# Mutating a minibinder against a Xanthocytophaga protein

The target is a carboxypeptidase regulatory-like domain-containing protein from Xanthocytophaga, or possibly one domain of it.

Target sequence: MKKAALGLLILTLLSFAFTTPKQITTTALRVTVLDDAGNIQEGAKVTLYKTQEDFEKEQNPVSAAQTTSNKGFVIFRSLEPKIYYVAVSKGDLDNSGGSTQTQELKSGAVNKVNIIIE

Starting binder, a helical protein of 92 residues: SEALAAALAQGTPEQREQRFRFYASQFLPDRQEFLQWIRRQMRAAGAKGMNMREKRELRRRLIREYIRQNQGRVDPDFLDAARQYYLSEANQ

In silico complex, binder last:
Amino acid sequence: MKKAALGLLILTLLSFAFTTPKQITTTALRVTVLDDAGNIQEGAKVTLYKTQEDFEKEQNPVSAAQTTSNKGFVIFRSLEPKIYYVAVSKGDLDNSGGSTQTQELKSGAVNKVNIIIE
Amino acid sequence: SEALAAALAQGTPEQREQRFRFYASQFLPDRQEFLQWIRRQMRAAGAKGMNMREKRELRRRLIREYIRQNQGRVDPDFLDAARQYYLSEANQ
């Protein structure tokens, strides 16, 4: 399921040399949330953690939790090329019974994972 | 059953748990019945007030209980492998 994605963001049109915007070349993670039948889930809260301990105790998240769009995913940017831990919830459903960690992220790419809540 | 148990025991603890849960879902008599039962048990135990570690620990215990209660409806090869897997983890 890995797909190399553009790690470069161009935020502005062409600019003059003295005002050239800084390109962002970061490692990113796209988290898609599915239910146990494989349907995408809008409105799921997704939180990312750097360590298993922080994930298990639900402390020190990498950034503010994000909520999945009507396309069922969120994107976390400016990550390190390491394993991350993902907590997902929507109503009474969560991923405590399923997958909770990523592969080691590829540097400079948009890495993708699917997380099932049940 | 011995080959399945060996396959279930490979990898990191997280990989082993994920693999076990996948195979458990394949050998259970009704996946929806299992998921509904798990949800009821988690709710009754007050899972809303638990952190992720507590929820995952509770789910492990509930899966063992479900298999135990339904062992006559579970593939005997999987039941044997699941018993070996869970007993092995408990002794480590």

The target site is mostly loops, carrying the acidic Asp36, Glu58, Asp92, Asp94 and Glu118 and a run of small residues from Ser96 to Thr100. A helix contributes Phe55, Glu56 and Lys57, while strands supply Leu34, Val113, Asn114 and Ile116.

Every structure and binding effect here is computed, not measured. Each design is compared with the parent sequence, meaning the best one so far.

## Glycine in place of Glu14, lysine in place of Met50

The binder's Glu14, on helix 2, hydrogen-bonds to target Thr100 and rests against Gln101, while its loop residue Met50 grazes target Glu58. This design's predicted binding is weaker than the parent's. It has no reliable pose, so although losing the hydrogen bond may matter, neither mutation can be singled out.

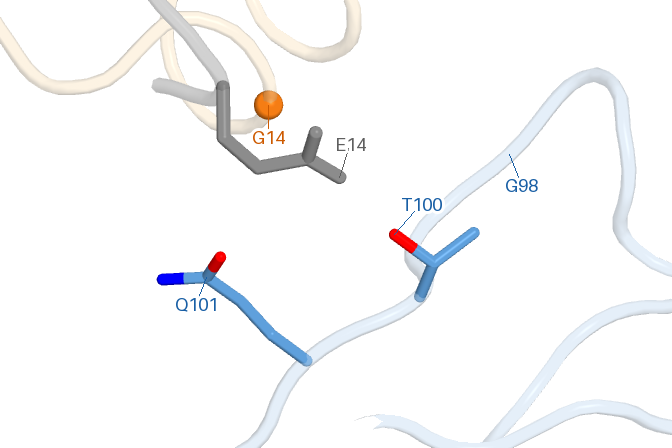
Glycine in place of Glu14, overlaid on the parent's pose near target Gly98, Thr100 and Gln101 (old side chain gray, new orange, target blue). Only one of the repeated predictions is pictured each time, with dashes for its possible hydrogen bonds; the text counts only contacts that most of the models share.

## Arginine in place of Lys55

Lys55, on binder helix 4, forms a salt bridge with target Asp94 and leans on Ser96. The arginine design is predicted to engage the target more strongly, and it becomes the parent sequence. Arg55 pairs with both target Glu58 and Asp94, probably because its broad guanidinium group can span the carboxylates. Binder Met52 also gains contact with target Glu58, while binder Arg56 loses its hydrogen bond to the target's Ser96 backbone.

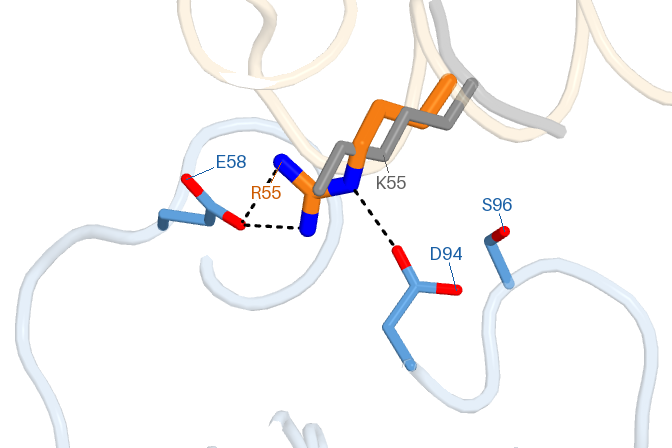
Arginine in place of Lys55, with target Glu58, Asp94 and Ser96.

## Alanine in place of Arg55

This mutation trims the binder side chain bridging target Glu58 and Asp94 to a methyl group. It hurts predicted binding badly. No dependable pose emerges, but alanine has neither the charge nor the reach for those salt bridges, which likely explains the loss.

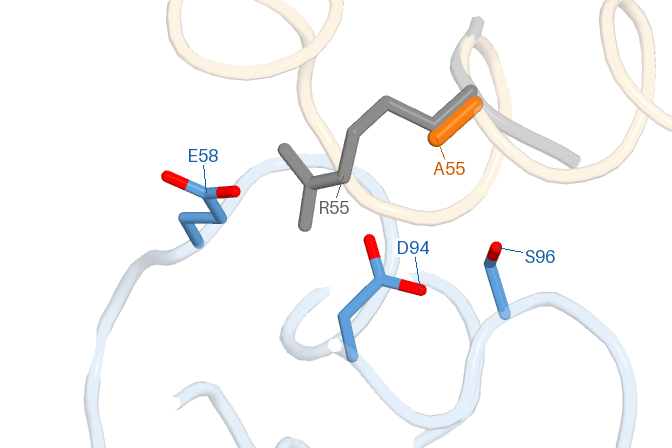
Alanine in place of Arg55, with target Glu58, Asp94 and Ser96.

## Lysine in place of Gln18, methionine in place of Arg53

In the parent, Gln18 on helix 2 hydrogen-bonds to target Thr100. Binder Arg53, on helix 4, meets target Glu56 through packing, a salt bridge and a backbone hydrogen bond, close to the like-charged Lys57. The computed effect on binding is a large reduction. With no trustworthy pose and both positions changed together, the cause stays open.

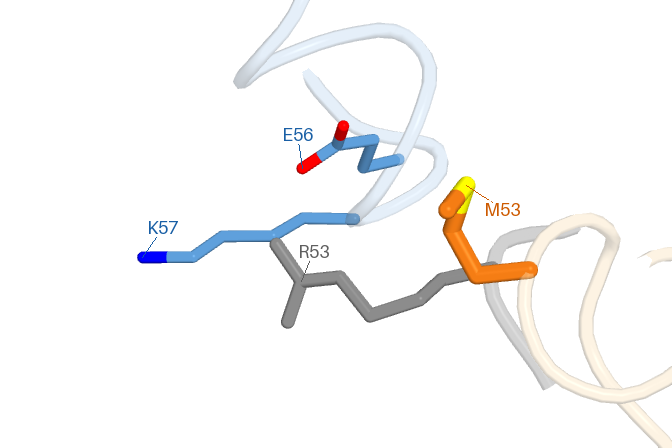
Methionine in place of Arg53, with target Glu56 and Lys57.

## Histidine in place of Arg55, isoleucine in place of Arg56

Binder Arg55 pairs with target Glu58 and Asp94, and its neighbor Arg56 lies against target Phe55 and Ser96. Per the model, these mutations probably impair recognition severely, and the binder cannot be placed reliably. Histidine is shorter and mostly uncharged, so lost salt bridges are plausible, though isoleucine may contribute.

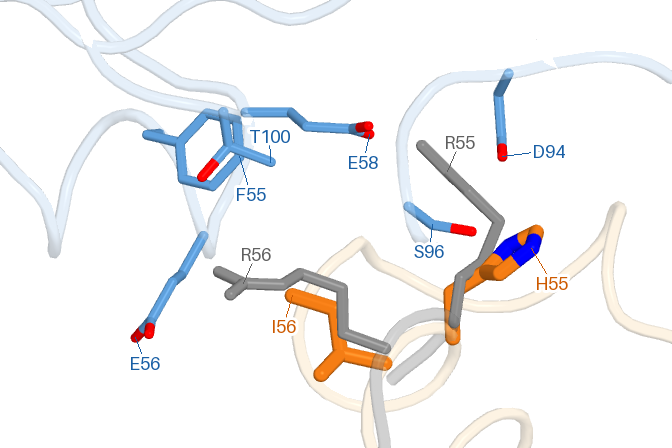
Histidine and isoleucine in place of Arg55 and Arg56, overlaid on the parent's pose near target Phe55, Glu58, Asp94 and Ser96.

## Arginine in place of Leu28

Leu28, on binder helix 3, has no lasting contact with the target. Predicted binding for this design is far stronger than the parent's, and the mutation is carried forward.

Arg28 makes no lasting contact either. Elsewhere, binder Glu17 and Arg21 settle against target Ile116, and binder Asn51 against target Glu58. Binder Arg21 lets go of target Ser96 and Gly97, and binder Gln32 loses its hydrogen bond to target Asp36. Extra positive charge may suit the acidic site, but no direct interaction explains the gain.

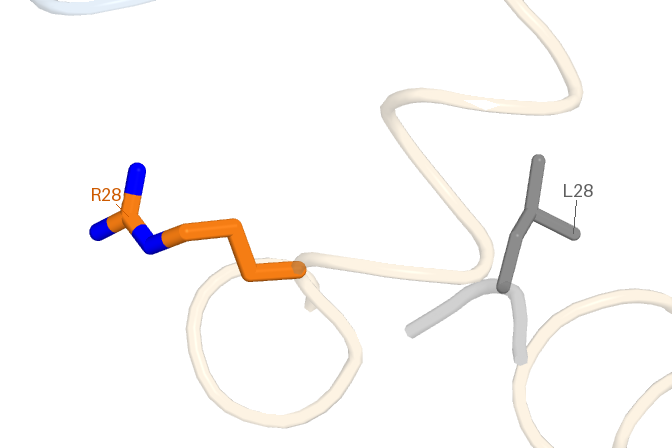
Arginine in place of Leu28, with the parent overlaid on the new pose and no target residue nearby.

## Aspartate in place of Glu2, arginine in place of Phe20

Neither Glu2 on binder helix 1 nor Phe20 on helix 2 consistently touches the target. This design engages the target more strongly in the prediction and becomes the parent sequence.

The new side chains also lack steady contacts, but the binder's N-terminus now docks: its Ser1 and Ala3 hydrogen-bond to target Gly38 and Asn114 respectively, and its Leu4 meets target Leu34. Binder Glu17 and Arg21 leave target Ile116. The benefit looks indirect and could come from either mutation.

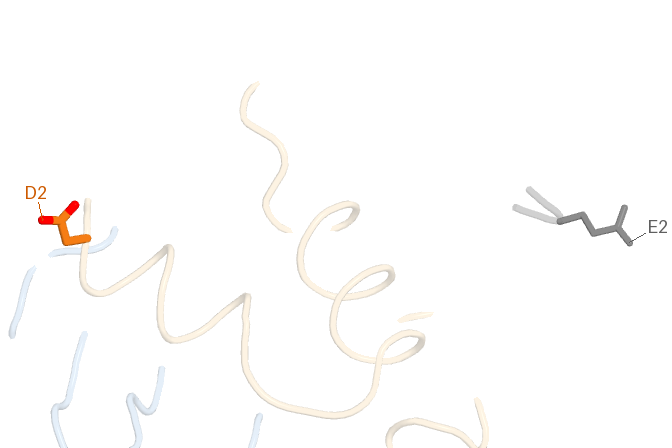
Aspartate in place of Glu2, with the parent overlaid on the new pose and no target residue nearby.

## Valine in place of Ala3, arginine in place of Met42

The backbone of binder Ala3 hydrogen-bonds to target Asn114, and Met42 on binder helix 3 brushes target Ser96. Together the mutations hurt predicted binding. Arg42 gains a salt bridge to target Asp94 and a hydrogen bond to the Asp92 backbone, but Val3 disengages, and binder Ser1 and Leu4 lose contacts. Loosening the N-terminus may cost more than the new bonds return.

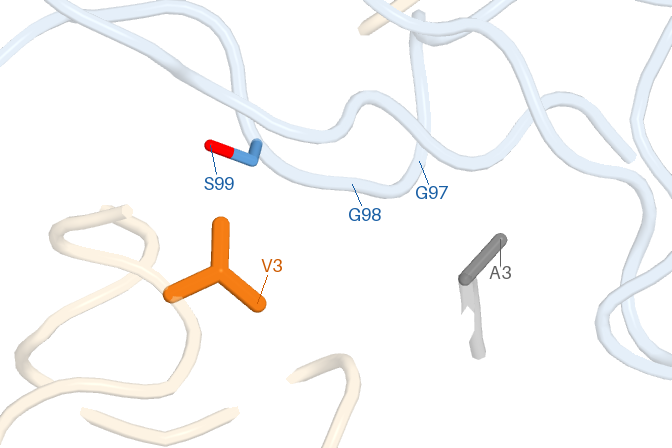
Valine in place of Ala3, with the parent overlaid on the new pose and target Gly97, Gly98 and Ser99 drawn.

## Tyrosine in place of Arg56

In the current parent, Arg56 simply rests against target Ser96. The modelled effect on binding is about neutral, so the parent stays. Tyr56 only grazes that serine, while binder Arg53 gains a salt bridge to target Glu56. Charge at binder position 56 seems dispensable.

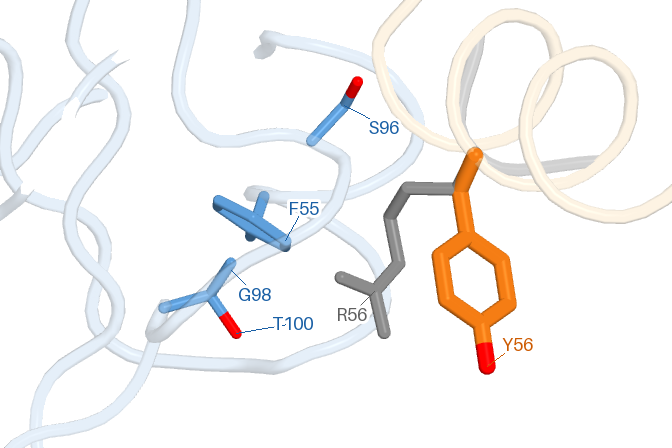
Tyrosine in place of Arg56, with target Phe55, Ser96, Gly98 and Thr100.

## Tyrosine in place of Arg53

Binder Arg53 lies against target Glu56, and their backbones share a hydrogen bond. Per the model, tyrosine probably leaves recognition intact, and the parent is retained. Tyr53 keeps both interactions, presumably because neither needs a charged side chain.

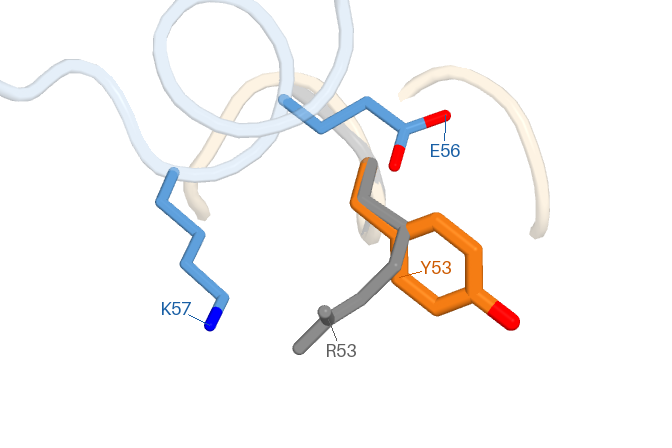
Tyrosine in place of Arg53, with target Glu56 and Lys57.

## Leucine in place of Val74

Val74 sits in a binder loop without steady target contact. The leucine design's computed binding is on par with the parent's, so it is not adopted. Leu74 also stays off the target, as fits a mild change outside the interface, though binder Arg53 gains a salt bridge to target Glu56.

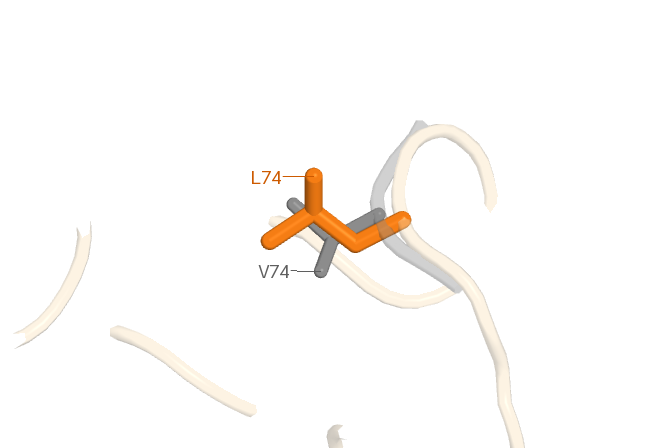
Leucine in place of Val74, with no target residue nearby.

## Tyrosine in place of Leu35, leucine in place of Arg55

Leu35, on binder helix 3, nestles against target Asp36 and Glu118, while binder Arg55 bridges target Glu58 and Asp94. This design is expected to engage the target far less strongly, and it has no convincing pose. Leucine cannot form salt bridges, which may be explanation enough, so the bulkier tyrosine's own effect is unknown.

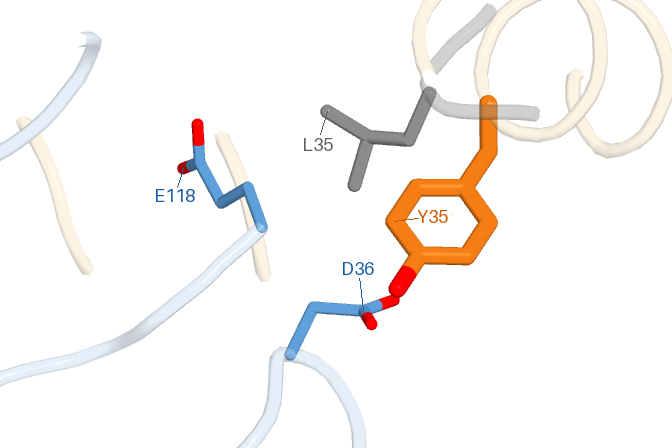
Tyrosine in place of Leu35, overlaid on the parent's pose near target Asp36 and Glu118.

## Glutamate in place of Arg55

Here the binder residue facing target Glu58 and Asp94 reverses its charge. The mutation sharply hurts predicted binding. No reliable pose is available, but an acid here would likely replace attraction with repulsion.

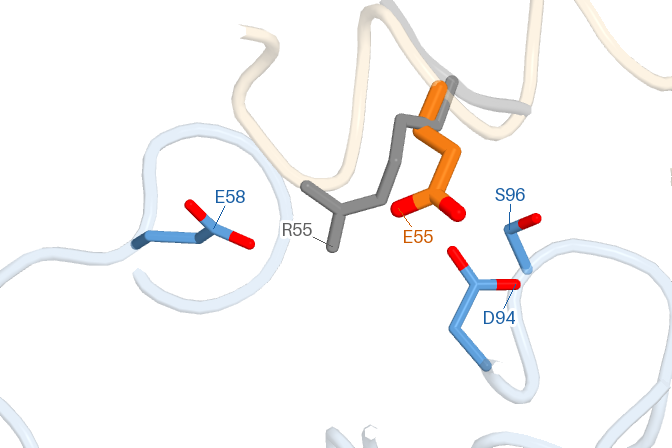
Glutamate in place of Arg55, overlaid on the parent's pose near target Glu58, Asp94 and Ser96.

## Asparagine in place of Gln10

Gln10, in a binder loop, lies along target Val113 and Asn114 and hydrogen-bonds to the latter's backbone. The predicted effect on binding is a reduction. Asn10 only skims those residues, and binder Ser1, Ala3 and Leu4 lose contacts too. One methylene shorter, the amide probably cannot reach the target strand well enough to steady the N-terminus.

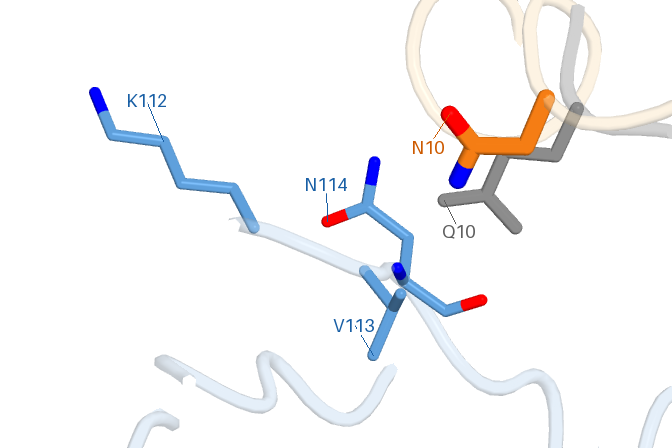
Asparagine in place of Gln10, with target Lys112, Val113 and Asn114.

## Glutamate in place of Gly11, asparagine in place of Asp75

Both binder residues lie in loops with no persistent target contact. According to the model, the pair probably impairs recognition. Neither new residue engages the target. Binder Arg20 and Arg31 gain contacts with target Ile116 and Asp36 respectively, but binder Ser1, Ala3 and Leu4 lose some of theirs. Replacing a flexible glycine might displace helix 1, though the mutations are not separated.

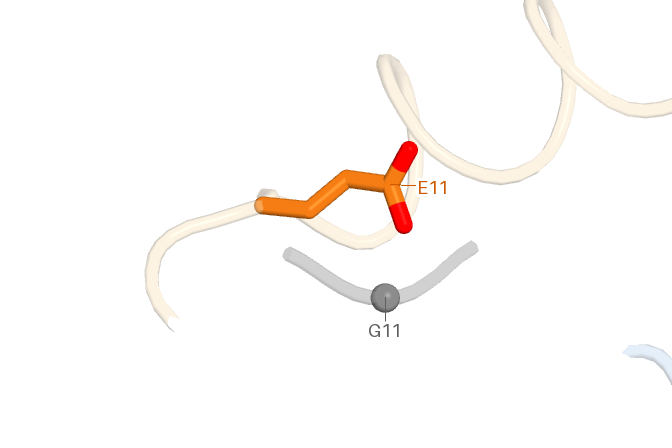
Glutamate in place of Gly11, with the parent overlaid on the new pose and no target residue nearby.

## Histidine in place of Arg39, threonine in place of Tyr85

Arg39, on binder helix 3, rests on target Asp92 and Leu93, and Tyr85 on binder helix 5 brushes target Gly98 and Glu118. Modelled binding is weaker than the parent's. His39 reaches only target Asp92 and Thr85 loses touch, although binder Arg31 gains a salt bridge to target Asp36. Either shorter side chain could be responsible.

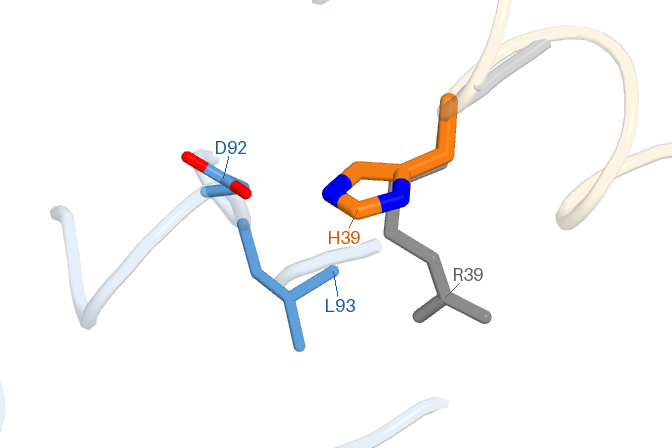
Histidine in place of Arg39, with target Asp92 and Leu93.

## The best design and what this target wants

The best design carries aspartate in place of Glu2 and arginine in place of Phe20, Leu28 and Lys55. Its predicted binding is far stronger than the starting binder's, and its interface is modelled with confidence.

Final sequence: SDALAAALAQGTPEQREQRRRFYASQFRPDRQEFLQWIRRQMRAAGAKGMNMRERRELRRRLIREYIRQNQGRVDPDFLDAARQYYLSEANQ

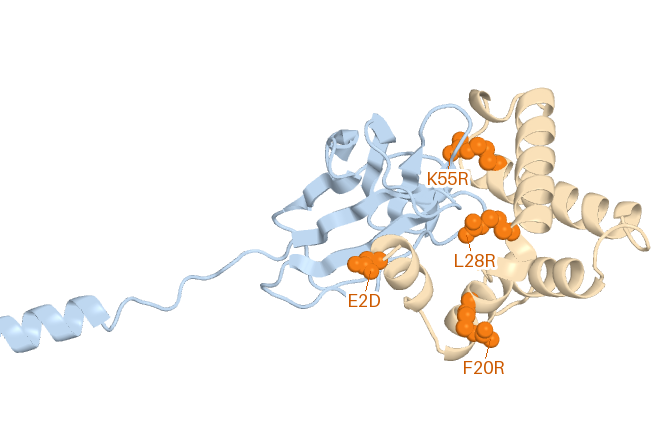
The final complex, with the target pale blue, the binder pale orange and the mutated side chains as orange spheres.

Most clearly, the predictions favor arginine at binder position 55, between target Glu58 and Asp94. Lysine does less well, and every design with a neutral or acidic residue there fares far worse. Binder Arg43, Lys48 and Arg59 add salt bridges to target Asp92 or Asp94, while binder Met52 covers target Phe55 and Ala87, and binder Tyr23 and Tyr86 hydrogen-bond to target Glu118, though none of these is tested by mutation.

The predictions also favor a docked binder N-terminus, with glutamine's reach at position 10, and arginine at 28 despite its lack of steady contact. Binder positions 53 and 56 each tolerate tyrosine. What they disfavor is removing the positive charge at 55 or loosening helix 1, even in exchange for a new salt bridge elsewhere.